# Mutants of a helical minibinder against a DUF4258 protein

Target, a bacterial DUF4258 domain-containing protein: MYSAVLQRVRQKVRAGIYHLTQHAIEEMNHDDFFVEDLEHGIFSGKITERQKDLVTGEWKYVIIGNSTQKHKQIGVVLKEKHNVIIITVFWKVSK

Starting binder, 71 residues: SEEERRAEEREVMRRQYSLARAVFREYGLEKLYTEVHRLALRILREVPVEEAFVRFKRMLAEKVRAALAAR

This is the structural model for those sequences.
Amino acid sequence: MYSAVLQRVRQKVRAGIYHLTQHAIEEMNHDDFFVEDLEHGIFSGKITERQKDLVTGEWKYVIIGNSTQKHKQIGVVLKEKHNVIIITVFWKVSK
Amino acid sequence: SEEERRAEEREVMRRQYSLARAVFREYGLEKLYTEVHRLALRILREVPVEEAFVRFKRMLAEKVRAALAAR
Repeated sequence: MYSAVLQRVRQKVRAGIYHLTQHAIEEMNHDDFFVEDLEHGIFSGKITERQKDLVTGEWKYVIIGNSTQKHKQIGVVLKEKHNVIIITVFWKVSK
Repeated sequence: SEEERRAEEREVMRRQYSLARAVFREYGLEKLYTEVHRLALRILREVPVEEAFVRFKRMLAEKVRAALAAR
């Protein structure tokens, strides 16, 4: 459904054209979530939903992707604008 | 094994992130987070895992010096 958005996001991420919010950085530090995990999840994953940011009116996209760690998936919440903005990262336990 | 190699790489990444966090906090350089951590990933792809942390420390020091000089 969101394949064009995902393609644009992947192109920007491959080029290093993305920023992490302070919140996302704190989550990455707290959870041992590395840039390798973030990028792998974006390139292996799918947009599973979009959410409207009620403050800004902008769309946020949720990507669920694979991890190199067994039994874990990678979750990423981002906005796609001129640059990609990484808002939230999280580990998702998979069955 | 592949699992042992991946575990070793994650340990190096953990050390790289710990060092970078301390450096960013000391010098107020948190804006370099993405750039430095993409560098860390590139080093792991190009350099043997046992040399990666030493290489990262040297290159991080260079980036910090350059950023401070630009102020």

The site centred on a hydrophobic patch that included target F34, V35, L20 and I25. Around it lay the target's acidic E26, D32, E36, D37 and E39, a strand carrying Y18, and a helix end at V13 and R14. The binder covered this surface with its helices 1 and 2. All structures and outcomes here were computed rather than measured, and real binding may differ.

## The two contact helices

The first mutant carried Y33V in helix 2. Binder Y33 had rested against target L20 and I25 and hydrogen-bonded to N29. The binder was predicted to be far looser than the start, which remained the running best. It could not be placed reliably on the target, probably because valine lacked both the reach of the ring and its hydroxyl.

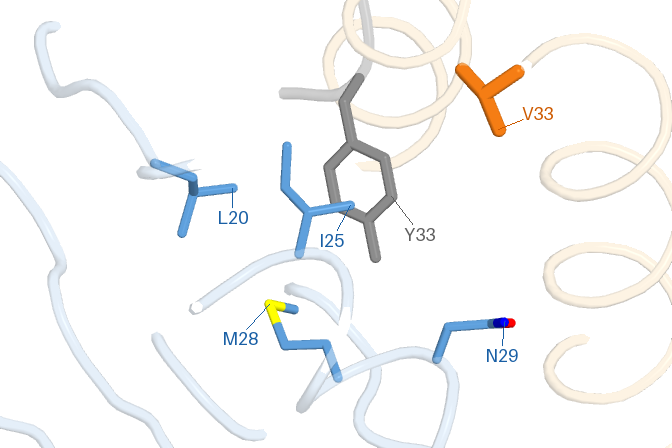
Y33V beside target L20, I25, M28 and N29, with the old side chain gray, the new one orange and target residues blue. The close-ups each come from a single predicted structure, whose polar contacts are dashed; the description keeps to bonds found in a majority of the models.

Y17H changed a helix 1 tyrosine that lay against target F34 and hydrogen-bonded to the V35 backbone. This mutant was modelled as a stronger binder and became the running best. H17 touched target F34 and V35, and binder R14 also settled against F34. The smaller ring may have let the helix fit the patch more closely.

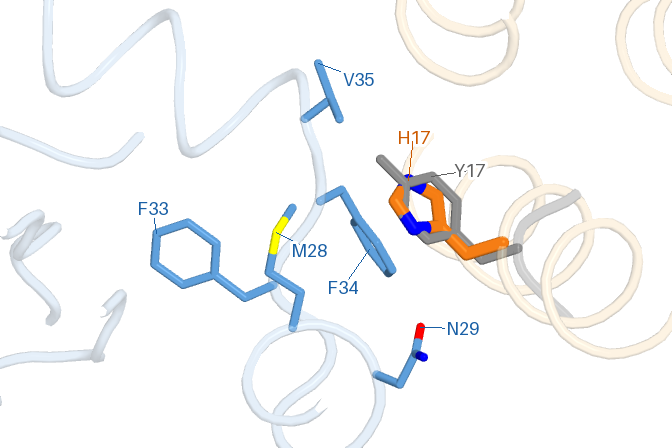
Y17H among target M28, N29, F33, F34 and V35.

L44V shortened a helix 2 residue that had no lasting contact with the target. In the prediction, this sequence bound far more loosely, and it was set aside. V44 made no lasting contact either, but the binder sat differently on the target. Contacts did not explain this; a β-branched valine may have disturbed the helix or the binder's own packing.

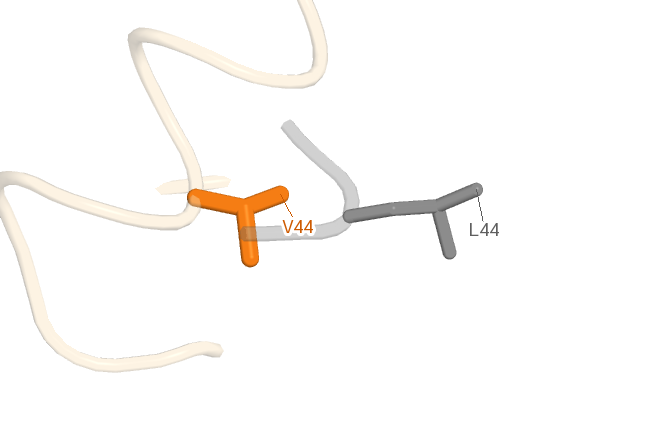
L44V, with the old binder laid onto the new pose and no target residue close enough to draw.

The next mutant combined F24L in helix 1 with K31D in helix 2, where neither original residue steadily touched the target. Predicted binding improved, and both swaps joined Y17H in the running best. The new side chains also stayed off the target. Elsewhere, binder R21 gained a salt bridge to target E26, while binder R14 lost its bridge to target D32 and binder Y33 left target L20. The benefit was presumably indirect and could not be assigned to either swap alone.

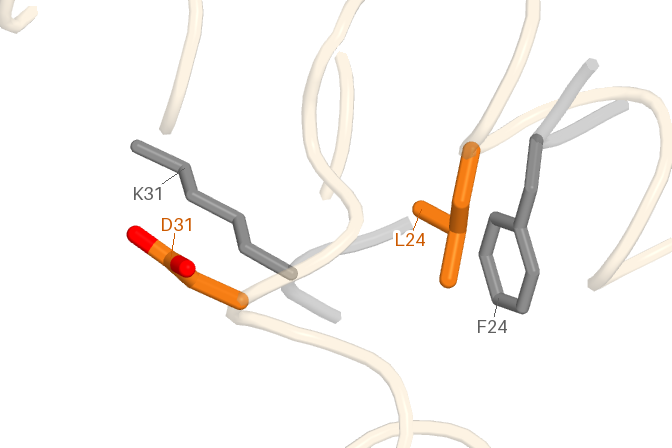
F24L and K31D, with no target residue near enough to be shown.

## Around target F34 and V35

M13V replaced a helix 1 methionine that spanned target F34 and E36. The mutant's computed grip was far looser than before, so methionine stayed. V13 reached only F34. Binder R14 regained its bridge to target D32, but binder R21 lost its bridge to target E26, and binder T34 lost a hydrogen bond to the target Y18 backbone. Valine was probably too short to fill the space that methionine had occupied.

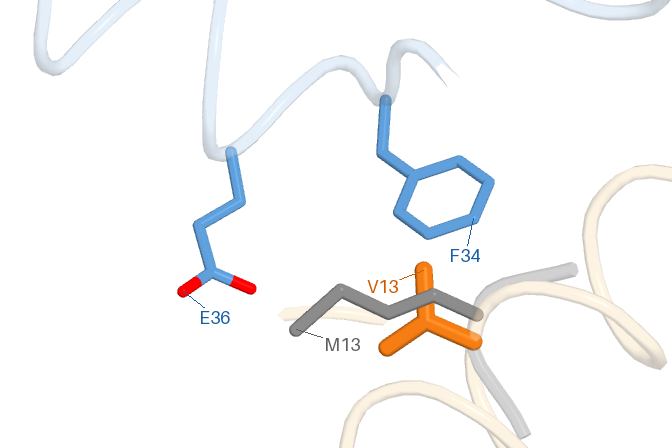
M13V next to target F34 and E36.

R10Y altered a helix 1 arginine that formed a salt bridge with target D37, hydrogen-bonded to the D32 backbone and leaned on F34 and Q69. The binder was expected to be much looser than the running best, and the swap was dropped. No dependable binding arrangement emerged. Tyrosine could not supply the positive charge that seemed to suit this acidic corner.

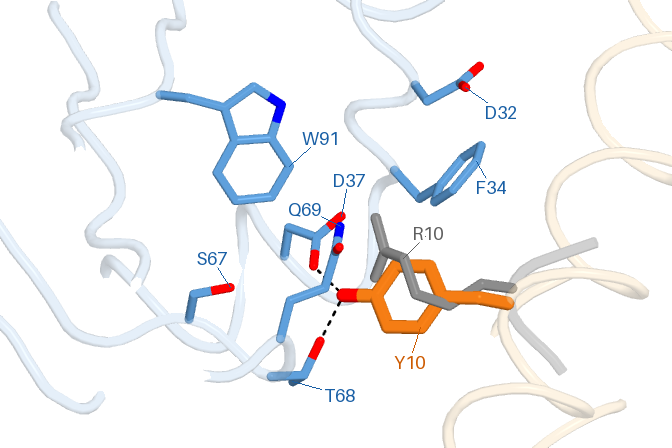
R10Y with target D32, F34, D37, Q69 and their neighbours.

H37Q exchanged a helix 2 histidine that sat against target V35. The mutant was predicted to be about as effective a binder, leaving the running best unchanged. Q37 kept the V35 contact, and binder Y33 again touched target L20. One polar side chain apparently served about as well as another against the valine.

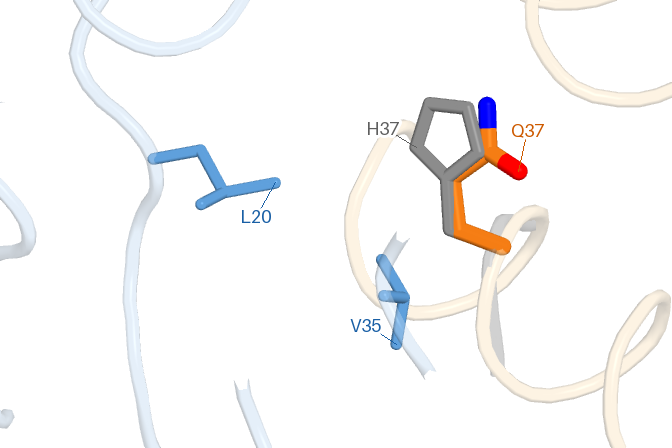
H37Q facing target L20 and V35.

H17Y restored the starting tyrosine. In the running best, binder H17 touched target F34 and V35 and by now also hydrogen-bonded to the V35 backbone. The reverted sequence bound more loosely in the model, so histidine was kept. Y17 held the hydrogen bond and lay against target M28 and F34. Binder R14 and T34 gained polar contacts, but binder R10 left target Q69, binder R14 left target F34, and binder R38 lost its bond to the target R14 backbone. As in the earlier comparison, the larger ring seemed harder to accommodate.

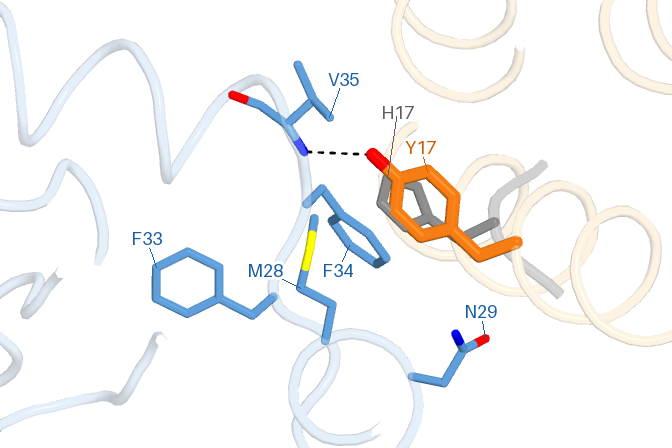
H17Y surrounded by target M28, N29, F33, F34 and V35.

## The target's strand and acidic rim

T34G removed a helix 2 side chain at the strand, where binder T34 had touched target Y18 and hydrogen-bonded to its backbone. Predicted binding suffered badly, and threonine was retained. The model found no trustworthy placement for the mutant. Glycine probably gave up the hold on the strand and made the helix more flexible as well.

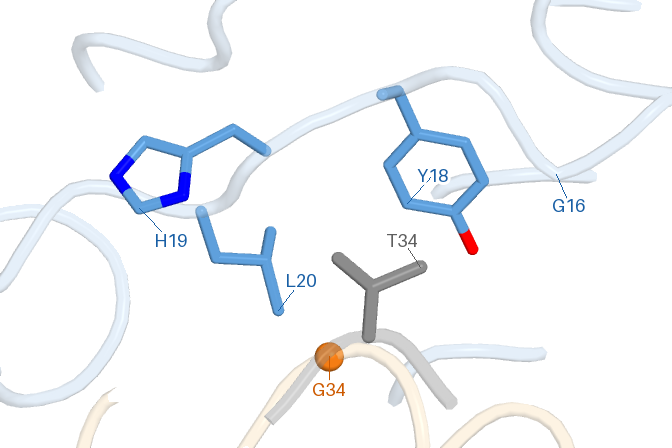
T34G alongside target G16, Y18, H19 and L20.

R14I and R21Y came together in helix 1. Binder R14 had lain against target D32 and F34, while binder R21 bridged to target E26 and touched N29. The modelled grip was far looser than before, and the pair was not carried forward. The complex was too uncertain to read new contacts from. Losing positive charge beside an acidic surface was a plausible cause, though this mutant alone could not separate the swaps.

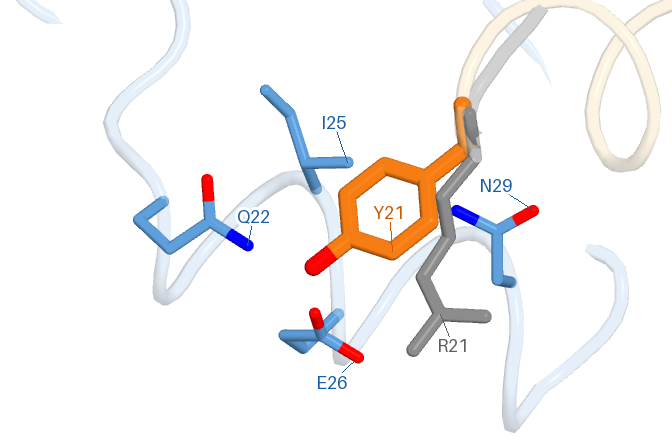
R21Y in the double mutant, laid onto the earlier design's pose, near target Q22, I25, E26 and N29.

R21Y was then made alone, again replacing the arginine that met target E26 and N29. The binder was predicted to be on par with the running best, which kept R21. Y21 lay across target I25, E26 and N29, so ring packing may have made up for the lost salt bridge. This pointed to R14I, alone or in combination, as the problem in the double mutant.

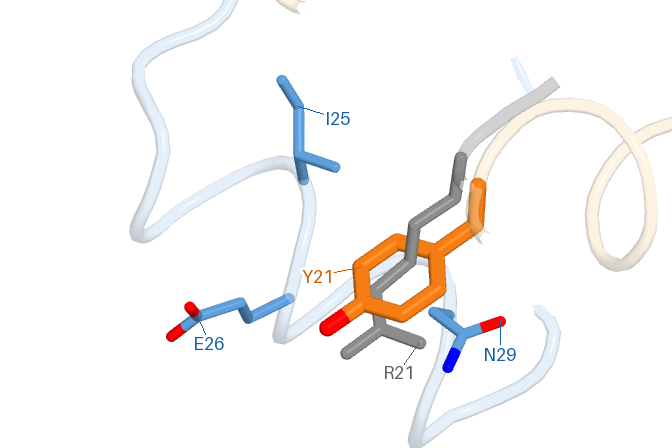
R21Y against target I25, E26 and N29.

R38V replaced a helix 2 arginine that hydrogen-bonded to the backbone of target V13 and R14, touched G16 and Y18, and bridged to E39. The mutant was computed to be a far weaker binder and was discarded. V38 kept only the Y18 contact. Binder R14 and T34 rearranged their contacts, and binder R21 lost its bridge to target E26. Arginine likely suited this spot because it could reach both the carbonyls at a helix end and a nearby carboxylate, which valine could not.

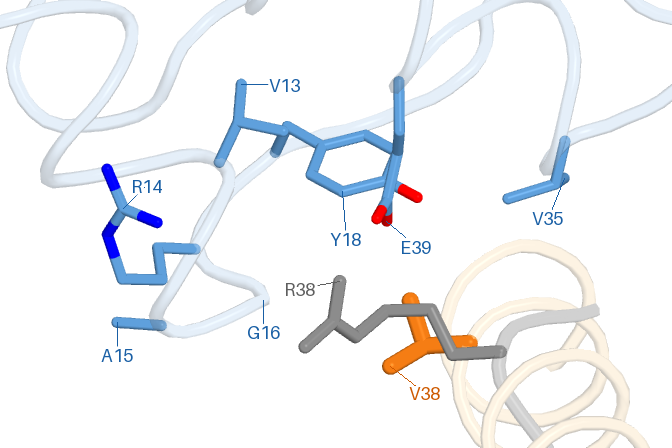
R38V near target V13, R14, G16, Y18 and E39.

## Target V35, E36 and their surroundings

H37L returned to the helix 2 histidine resting on target V35. This sequence was predicted to bind far more tightly and became the running best. L37 still touched V35, and binder L41 now did too. Since polar glutamine had made little difference here, the gain probably came from matching a nonpolar target residue with a fully nonpolar partner. Burying leucine also leaves no polar side-chain group stripped of water.

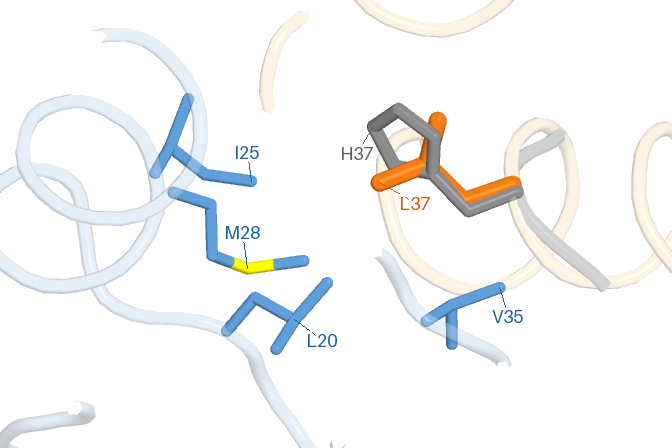
H37L among target L20, I25, M28 and V35.

R14I in helix 1 was next paired with L41F in helix 2. Binder R14 had touched target D32 and F34, and binder L41 had touched target V35 and E36. Modelled binding suffered severely, and neither swap was kept. The mutant had no convincing position on the target. R14I was already suspect, so whether the bulkier phenylalanine added harm remained open.

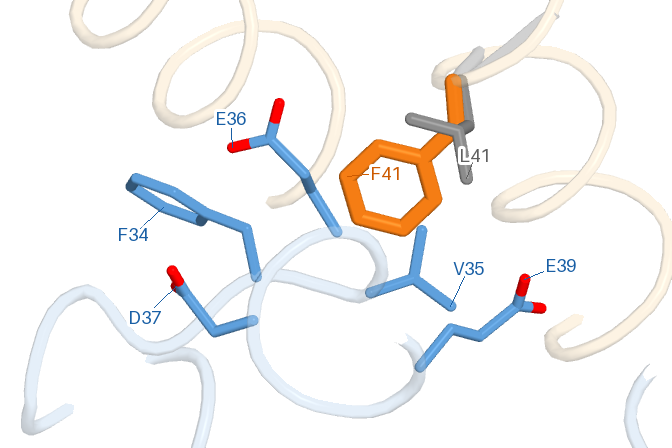
L41F, with the mutant laid onto the earlier design's pose, beside target F34, V35, E36, D37 and E39.

Another mutant joined H17F with L41F. Binder H17 had contacted target F34 and V35, including the backbone hydrogen bond, and binder L41 had covered target V35 and E36. The expected grip was much looser than before, and the running best stood. Again no reliable complex was obtained. Phenylalanine at 17 could not form the hydrogen bond available to histidine and tyrosine, and at 41 it may have crowded the interface, but neither effect was isolated.

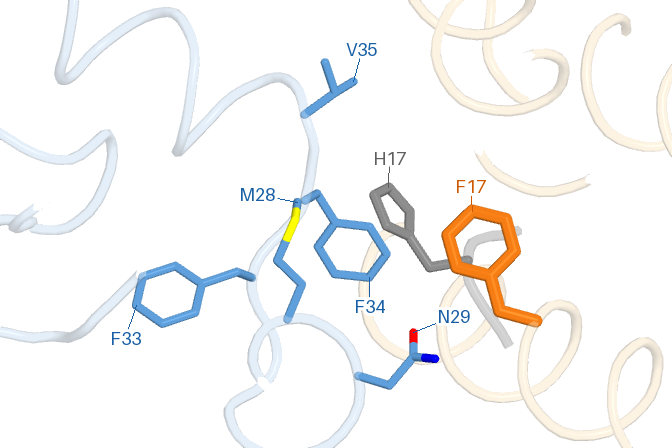
H17F with target M28, N29, F33, F34 and V35.

R6A trimmed an arginine early in helix 1 that bridged to target E36 and hydrogen-bonded to T68. The binder was predicted to be roughly level with the running best, which kept R6. A6 had no lasting target contact, and binder R21 no longer touched target I25. The arginine's bonds probably lay at the exposed edge of the site, where competition from water made them worth little.

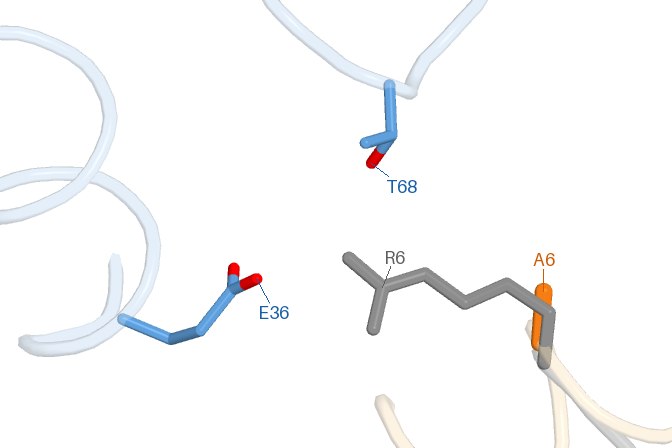
R6A near target E36 and T68.

## The interface as a whole

The best design overall carried Y17H, F24L, K31D and H37L, and was predicted to bind far better than the start.

Its sequence: SEEERRAEEREVMRRQHSLARAVLREYGLEDLYTEVLRLALRILREVPVEEAFVRFKRMLAEKVRAALAAR

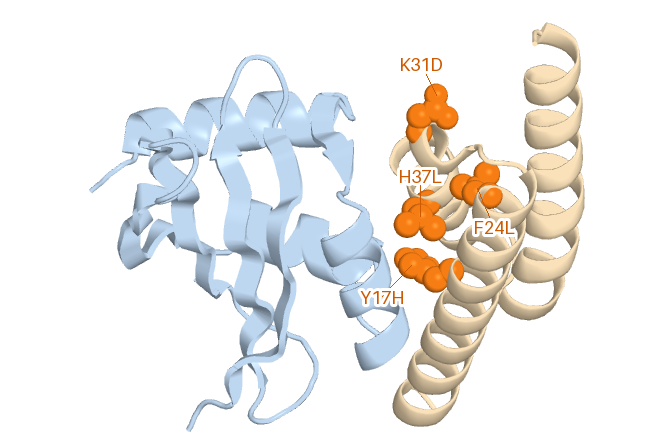
The whole final complex, with the target pale blue, the binder pale orange and the side chains that differ from the start as orange spheres.

The predictions favored a binder that covered target F34 and V35 with well-fitted side chains: a long, flexible methionine at 13, histidine rather than tyrosine at 17, and nonpolar leucine rather than a polar residue at 37, with L41 alongside. Around that centre they favored arginines at binder positions 10 and 38, each engaging both a target carboxylate and target backbone. They also preferred a large aromatic at 33 against target I25, and a hydrogen-bonding threonine at 34 against the strand. Binder R14 looked worth keeping, although it was only changed in double mutants, and the L24 and D31 pair helped without touching the target.

Binder positions 6 and 21 were more forgiving, accepting alanine and tyrosine respectively. The predictions argued against shrinking 13, 33, 34 or 38, against tyrosine at 10, and against valine at 44 even though it lay off the interface. Phenylalanine at 17 or 41 appeared only in double mutants with much weaker predicted binding, and so called for caution.